Scientist: The starting design is a nanobody against an Imm1 family immunity protein from Burkholderia.

Target: MYADDFDGENEVATLDELIEFLGRKPAFNANNFTLTFEDDGFPQLNIFSKDEIAVVYYMDAGENFVSQGRSREVAVETFYENKLGGEVKLAKSCVVAKDEAIEAAKQFFSTRKRPDVLSWDEL

Nanobody: DVQLVESGGGLVQPGGSLRLSCAASESIFNIYPMAWYRQGPGEQRELVAVILGEYIKNYADSVKGRFTISRDNAKNMVYLLMSNLRPEDTAVYYCNRGRSGPWGQGTQVTVSS

Here is the predicted structure of the unmutated complex.
């Protein structure tokens, strides 16, 4: 599986390698992961990670989804696109626990399909 | 719903360039992703490019290295810079929030030899 983060392109071949990779926090106690199986980029899992929280996107040529969290607050949480910053303000209603995002990534690695360990909103 | 209006299409020679614009009707401080689609004569609508945040971008294989998607959240704008255009790029181009919501009128791009 192709796996990108703040530090560039990587490949992961096992779940243990994936879990270790997803623990990386190169800047701002944060990262921005892109997980794909093919060069065309679909299906793709994108994970904005900061501290112990995340926002997850599942993107396929036909359908695109964002994680559904528990917050009903009309507010934003700041994440980072790269190790120099690039602030991205995402809805608090989309925020999930980092551990839940890791479980979603493990499911994606194993199935190549939209993880069902998360609730999703279609975009 | 967010209203999206495409513009910037036209007639161009092979090897030429165009910049498409997509104007959103409301402030989009947490709307992701944004995407460009196209539909050629007798073809199904296809994803051309998608942008998540400011920097996470993905492209159809047929346009990689030639097209660049970008966004300006302060102006509620999404752009598609098309370079080295080919006759097969002839299509109506559409902007959307992924595949959600109604489609706009689009903007015609014609690449003529």
């Amino acid at each position: 599986m192709y796996a990108d983060d703040f530090d560039g392109e990587n490949e992961v071949a096992t779940l243990d390698e994936l879990i270790e990779f997803l623990g990386r926090k190169p800047a701002f106690n944060a990262n921005n992961f892109t997980l794909t199986f093919e060069d065309d980029g679909f299906p793709q899992l994108n994970i904005f990670s900061k501290d112990e929280i995340a926002v997850v996107y599942y993107m396929d040529a036909g359908e695109n989804f964002v994680s559904q969290g528990r917050s009903r607050e009309v507010a934003v949480e700041t994440f980072y696109e790269n190790k120099l910053g690039g602030e991205v303000k995402l809805a608090k209603s989309c925020v999930v626990a980092k551990d839940e995002a890791i479980e979603a990534a493990k499911q994606f690695f194993s199935t190549r399909k939209r993880p069902d360990v998360l609730s999703w909103d279609e975009l | 719903d967010v209203q999206l209006v495409e513009s910037g299409g036209g007639l161009v020679q092979p090897g030429g360039s165009l910049r498409l614009s997509c104007a959103a009707s409301e402030s989009i401080f947490n709307i992701y992703p944004m995407a460009w689609y196209r539909q050629g004569p007798g073809e199904q609508r296809e994803l051309v490019a998608v942008i998540l945040g400011e920097y996470i971008k993905n492209y159809a294989d047929s346009v990689k290295g030639r097209f660049t998607i970008s966004r300006d959240n302060a102006k509620n704008m999404v752009y598609l810079l098309m370079s080295n255009l080919r006759p097969e790029d002839t299509a109506v181009y559409y902007c959307n929030r992924g595949r959600s919501g109604p489609w706009g009128q689009g903007t015609q791009v014609t690449v003529s030899s």

How does it sit, numbering each chain sequentially?

Colleague: Mainly against the target's strands. In CDR2, Leu52 rests on target Asn46, Phe48 and Tyr57, while the backbones of Glu54 and Tyr55 hydrogen-bond to target Glu81. Binder Leu47, Val50 and Asn58 gather around target Phe42. All structures and outcomes here come from computation, not experiment.

Scientist: Each round builds on the best design so far, the template. In CDR3, Arg99 hydrogen-bonds to target Gly62's backbone. Does Arg99Ile do anything to binding?

Colleague: Yes, it weakens predicted binding. No reliable pose emerges, perhaps because isoleucine's side chain cannot donate a hydrogen bond.

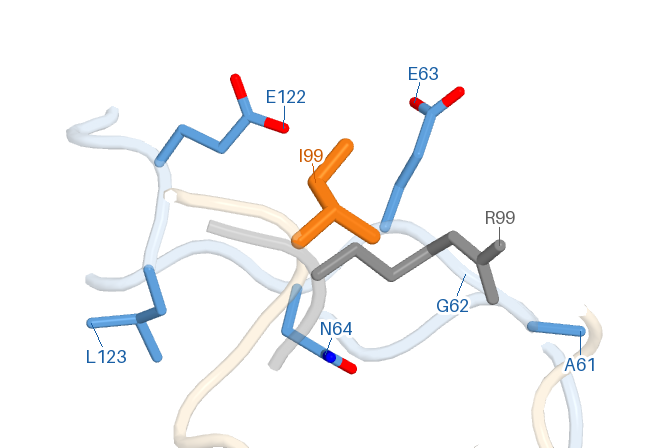
Arg99Ile near target Gly62, with the old side chain gray, the new one orange and target residues blue. Only one of the repeated predictions is pictured each time, with dashes for its possible hydrogen bonds; only those that persist from model to model count as bonds in the text.

Scientist: Is Leu52Ile, against target Asn46, Phe48 and Tyr57, an improvement?

Colleague: No, it's predicted to be on par, so leucine stays. The pose shifts, and isoleucine trades target Asn46 for Met59. Its similar size and greasiness probably suffice.

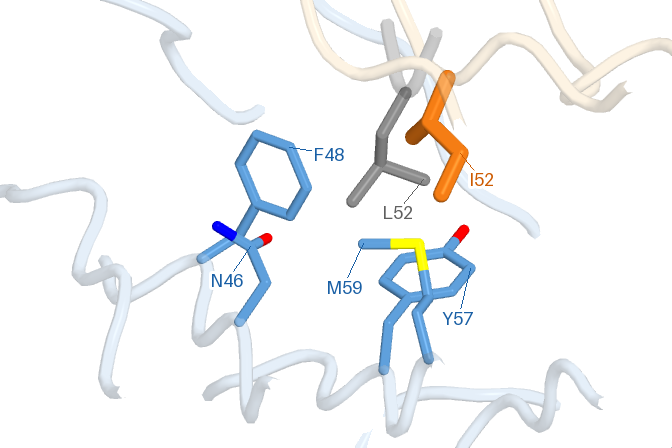
Leu52Ile with target Asn46, Phe48, Tyr57 and Met59.

Scientist: Binder Asn30 grazes target Lys89 and Leu90, Val50 meets Phe42, and Tyr55 meets Glu81. Is Asn30Trp+Val50Ile+Tyr55Trp beneficial?

Colleague: No, it's predicted to be detrimental, with no dependable pose. Each replacement adds bulk, but none can be singled out.

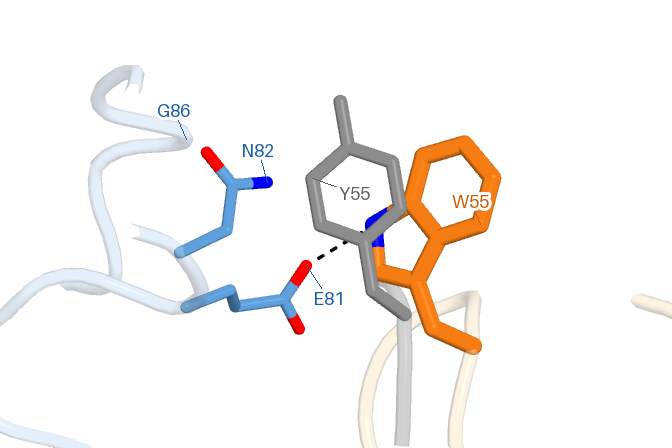
Tyr55Trp near target Glu81, Asn82 and Gly86.

Scientist: With Leu52Pro, at that same Phe48 and Tyr57 patch, does the binder hold on differently?

Colleague: Yes, it's expected to lose hold, and its placement becomes uncertain. Proline probably reaches less far and constrains CDR2's backbone.

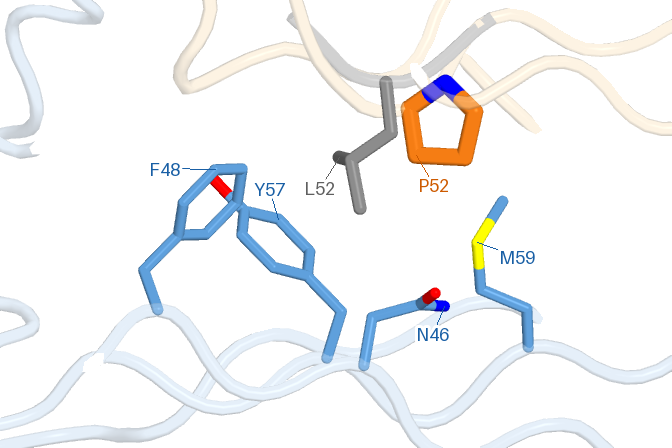
Leu52Pro laid onto the earlier pose, near target Phe48 and Tyr57.

Scientist: Binder Phe29 has no steady contact, Ile56 lies on target Asn32 and Phe48, and Arg99 on Gly62. Does Phe29Trp+Ile56Asn+Arg99Lys affect binding?

Colleague: Yes, it greatly strengthens predicted binding and becomes the template. Trp29 brushes target Val76 and Lys89, Asn56 hydrogen-bonds to target Thr34 and Gln44, and Lys99 pairs backbones with target Gly62. An amide plausibly suits those polar neighbours, though the credit belongs to the set.

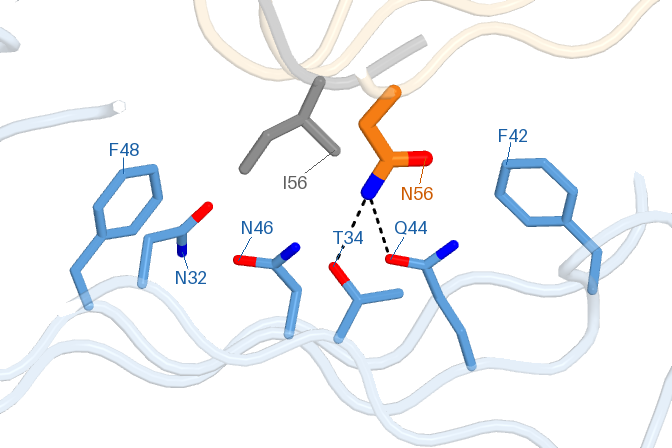
Ile56Asn with target Asn32, Thr34 and Gln44.

Scientist: CDR1's Pro33 now nestles against target Tyr57, Met59, Asn64 and Leu123, and Val50 against Phe42. Does Pro33Glu+Val50Thr improve things?

Colleague: No, it's a large predicted step backward, without a credible pose. Both put polar groups against mostly hydrophobic surface, so either could be responsible.

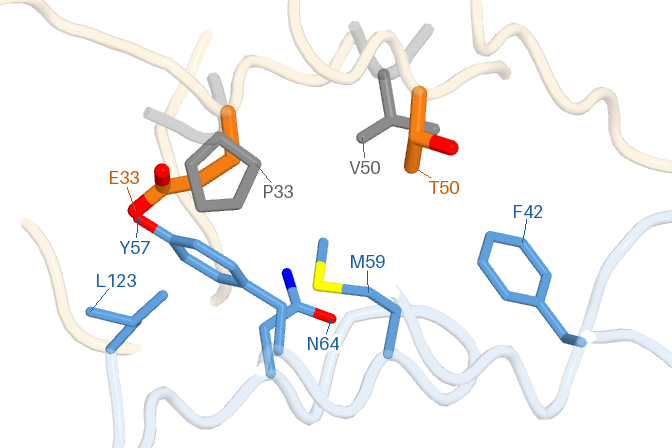
Pro33Glu+Val50Thr near target Phe42, Tyr57, Met59 and Leu123.

Scientist: CDR2's Tyr55 now only skims target Asn82. Can Tyr55Ala be called beneficial?

Colleague: No, it's computed to be strongly detrimental. Ala55's backbone bonds to target Glu81, but binder Asn58 and Lys99 lose their bonds to target Asp40 and Gly62. The ring's own contacts don't explain this; it may support the loop's shape.

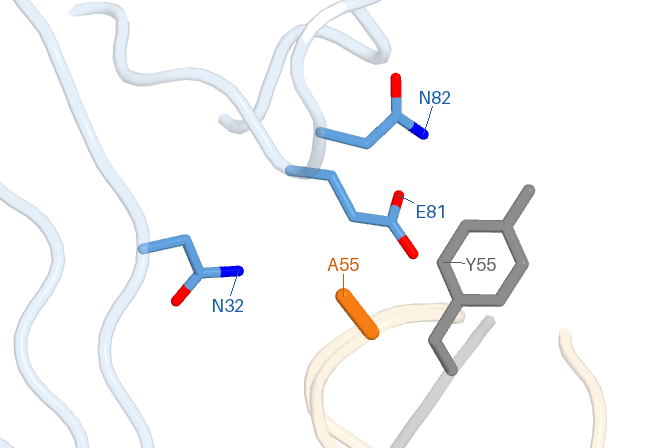
Tyr55Ala near target Glu81 and Asn82.

Scientist: Binder Asn58 bonds to target Asp40's backbone and touches Phe42, while Tyr55 skims Asn82. Does Tyr55Lys+Asn58Tyr change the hold?

Colleague: Yes, the predicted hold loosens. Tyr58 keeps target Phe42, but Lys55 makes only glancing contacts. Binder Glu54 nears target Glu81, a likely repulsion, and Lys99 loses its backbone bond to target Gly62.

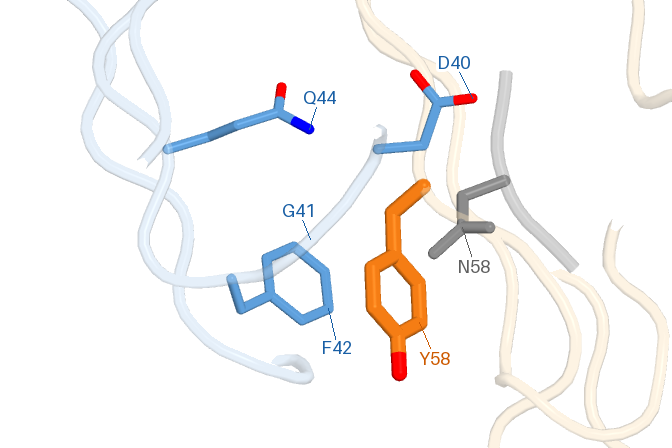
Asn58Tyr near target Asp40, Phe42 and Gln44.

Scientist: Does Asn58Tyr alone, beside target Asp40 and Phe42, do anything?

Colleague: Yes, it strengthens predicted binding and joins the template. Tyr58 lies against target Thr34, Phe42 and Gln44 and hydrogen-bonds to Gln44 and Asn46. A ring with a hydroxyl seems suited to this mixed surface, which points to Lys55 as the previous round's liability.

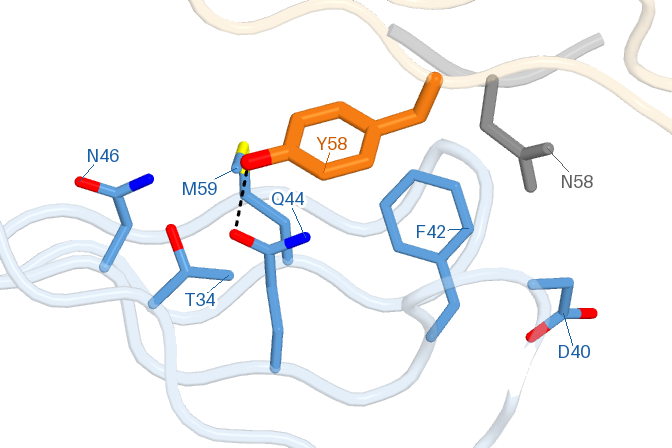
Asn58Tyr with target Thr34, Phe42, Gln44 and Asn46.

Scientist: Binder Tyr58 has those contacts, Ile31's backbone bonds to target Tyr57, and Gly98 grazes target Gly62 and Asn64. Is Ile31Met+Tyr58Asn+Gly98Pro an improvement?

Colleague: No, it's a big step backward in the predictions, with a different pose. Met31 has no steady partner, Asn58 meets target Phe42, Met59 and Asn64, and Pro98 meets target Leu123. Undoing the tyrosine probably contributes.

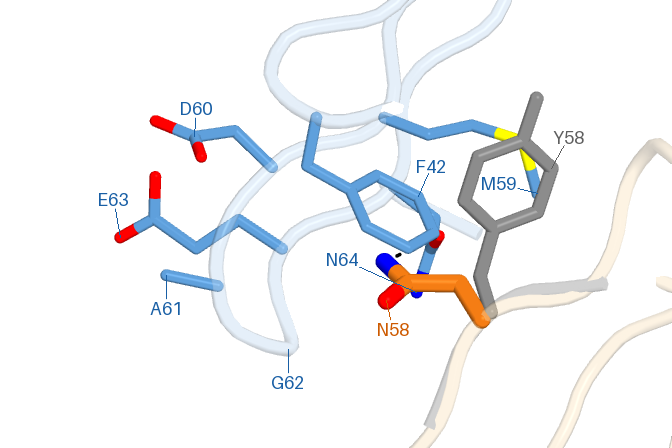
Tyr58Asn near target Phe42, Met59 and Asn64, with the old binder laid onto the new pose.

Scientist: CDR2's Gly53 scarcely reaches target Glu81. Is Gly53Glu beneficial?

Colleague: No, it's predicted to be very detrimental. Glu53 bonds to target Asn32 and binder Tyr32 finds new partners, but the pose shifts, breaking the backbone bonds from binder Ile31 to target Tyr57 and Glu54 to Glu81. Added bulk and negative charge may both fit poorly here.

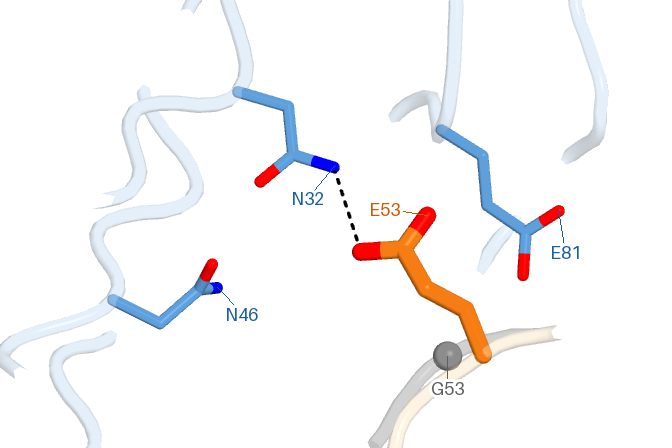
Gly53Glu near target Asn32 and Glu81, with the old binder laid onto the new pose.

Scientist: Binder Tyr55 now rests on target Glu81 and Gly86, its backbone bonded to Glu81. Does Tyr55Phe alter the hold?

Colleague: Not really; it's modelled as about the same, so tyrosine stays. Phenylalanine keeps those contacts, suggesting that the hydroxyl is dispensable.

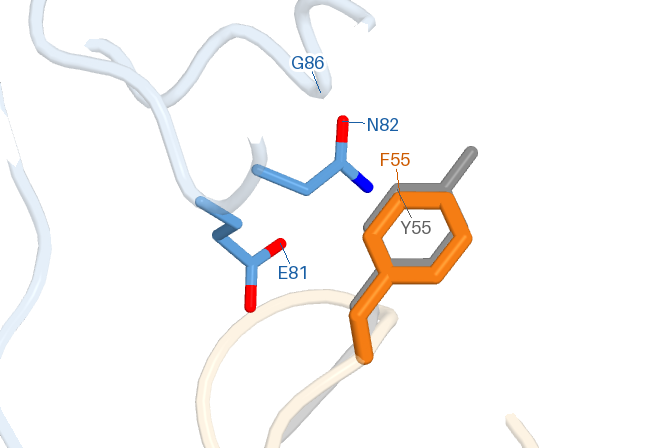
Tyr55Phe with target Glu81 and Gly86.

Scientist: Binder Leu52 covers target Asn46, Phe48, Tyr57 and Met59, Glu54's backbone bonds to Glu81, and Gly98 grazes Gly62 and Asn64. Does Leu52Ala+Glu54Trp+Gly98Thr affect binding?

Colleague: Yes, it sharply weakens predicted binding, leaving no trustworthy pose. Alanine might leave a central gap, but it isn't tested alone.

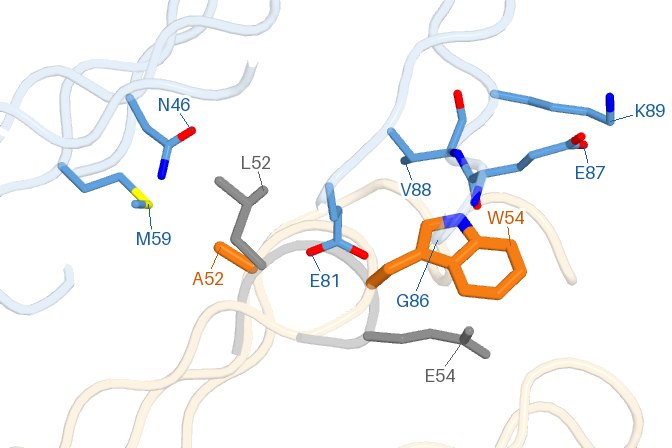
Leu52Ala+Glu54Trp laid onto the earlier pose, near target Asn46, Met59 and Glu81.

Scientist: With Leu52 on that patch and Glu54 and Tyr55 bonded to target Glu81, is Leu52Trp+Glu54Tyr+Tyr55Asn an improvement?

Colleague: No, the predicted step backward is large. Trp52 meets target Gln44, Asn46 and Met59, leaving Phe48 and Tyr57. Tyr54 and Asn55 touch target Glu81 without the backbone bonds, and binder Asn56 loses hydrogen bonds too. Together they seem to unseat CDR2.

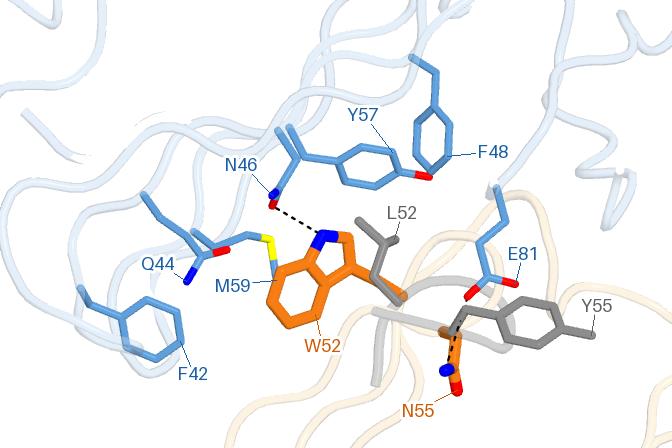
Leu52Trp and Tyr55Asn near target Gln44, Asn46, Met59 and Glu81.

Scientist: Binder Pro33 sits against target Tyr57, Met59, Asn64 and Leu123, Asn56 bonds to Asn32, Asn46 and Glu81, and Gly98 grazes Gly62 and Asn64. Is Pro33Ser+Asn56Tyr+Gly98Arg beneficial?

Colleague: No, it's expected to be highly detrimental, and no convincing pose forms. Lost packing, lost hydrogen bonds or crowding could each contribute.

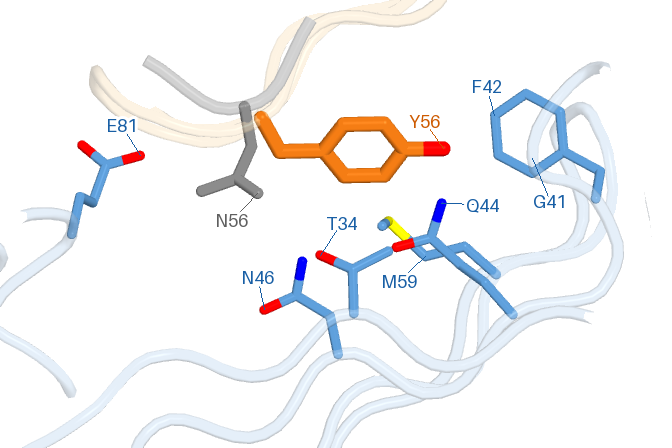
Asn56Tyr laid onto the earlier pose, near target Gln44, Asn46 and Glu81.

Scientist: CDR1's Tyr32 leans on target Leu123, and CDR3's Ser100 hardly meets target Glu122. With Tyr32Leu+Ser100Arg, is the hold different?

Colleague: Yes, it's predicted to hold on far better, and this becomes the template. Leu32 tucks against target Phe48, Tyr57, Val88 and Leu90. Arg100 lies along target Glu122, bonds to its backbone and pairs backbones with Leu123. Binder Ile28 also gains target Val74, Ala75 and Val76, though some contacts go, including Ile31's bond to target Tyr57. Hydrophobic burial and anchoring the target's tail may both help.

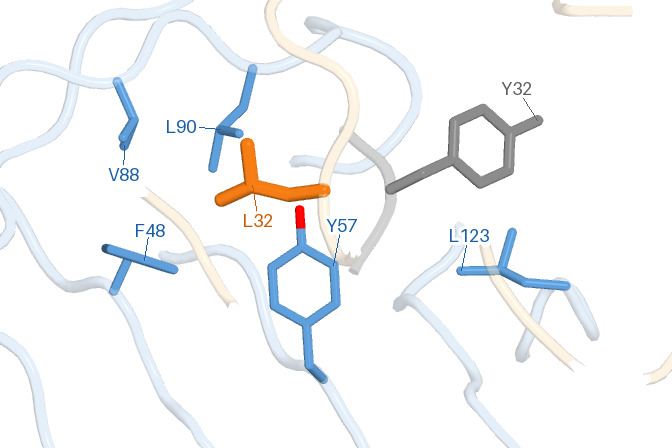
Tyr32Leu with target Phe48, Tyr57, Val88 and Leu90.

Scientist: Binder Arg100 holds that tail, and Leu52 still covers target Asn46, Phe48, Tyr57 and Met59. Does Leu52Trp+Arg100Trp do anything?

Colleague: Yes, predicted binding weakens greatly, and the pose is unresolved. Tryptophan may be too large at 52, but losing the arginine could matter as much.

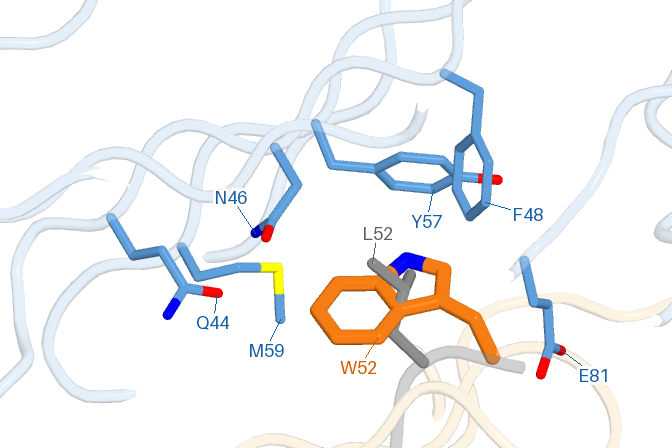
Leu52Trp near target Asn46, Phe48, Tyr57 and Met59.

Scientist: Which design comes out best?

Colleague: The one carrying Phe29Trp+Tyr32Leu+Ile56Asn+Asn58Tyr+Arg99Lys+Ser100Arg. It has a confident modelled interface and is predicted to bind far better than the start.

Its sequence: DVQLVESGGGLVQPGGSLRLSCAASESIWNILPMAWYRQGPGEQRELVAVILGEYNKYYADSVKGRFTISRDNAKNMVYLLMSNLRPEDTAVYYCNRGKRGPWGQGTQVTVSS

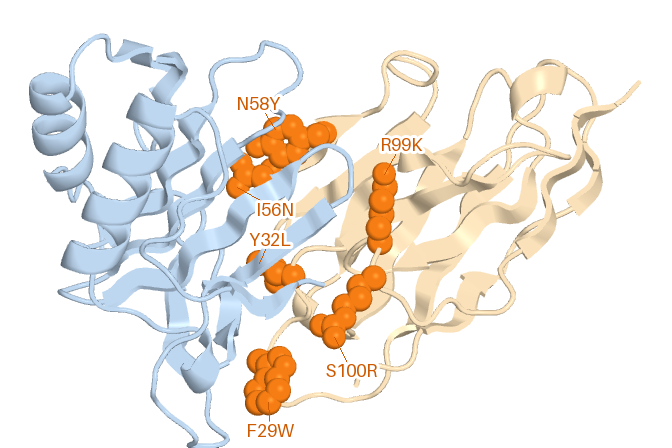
The final complex, target pale blue and binder pale orange, with changed side chains as orange spheres.

Scientist: So what does this target want from a binder?

Colleague: The predictions favor compact hydrophobic side chains, binder Leu32, Pro33 and Leu52, over the target surface around Phe48, Tyr57 and Met59. Beside them, binder Ile28 and Trp29 cover the target's Val74 to Val76 stretch.

At the more polar edge, they favor Asn56 for hydrogen bonding, Tyr58 against target Phe42 and Gln44, and tyrosine or phenylalanine at 55, with CDR2's backbone bonded to target Glu81. In CDR3, long basic residues at 99 and 100 hold target Gly62 and the tail, largely through backbone bonds. Several of these preferences rest on combined replacements.

Avoid proline at binder position 52, glutamate at 53, alanine or lysine at 55, and isoleucine at 99. Tryptophan at 52 and polar residues at 33 also look unfavorable, though they appear only alongside other changes.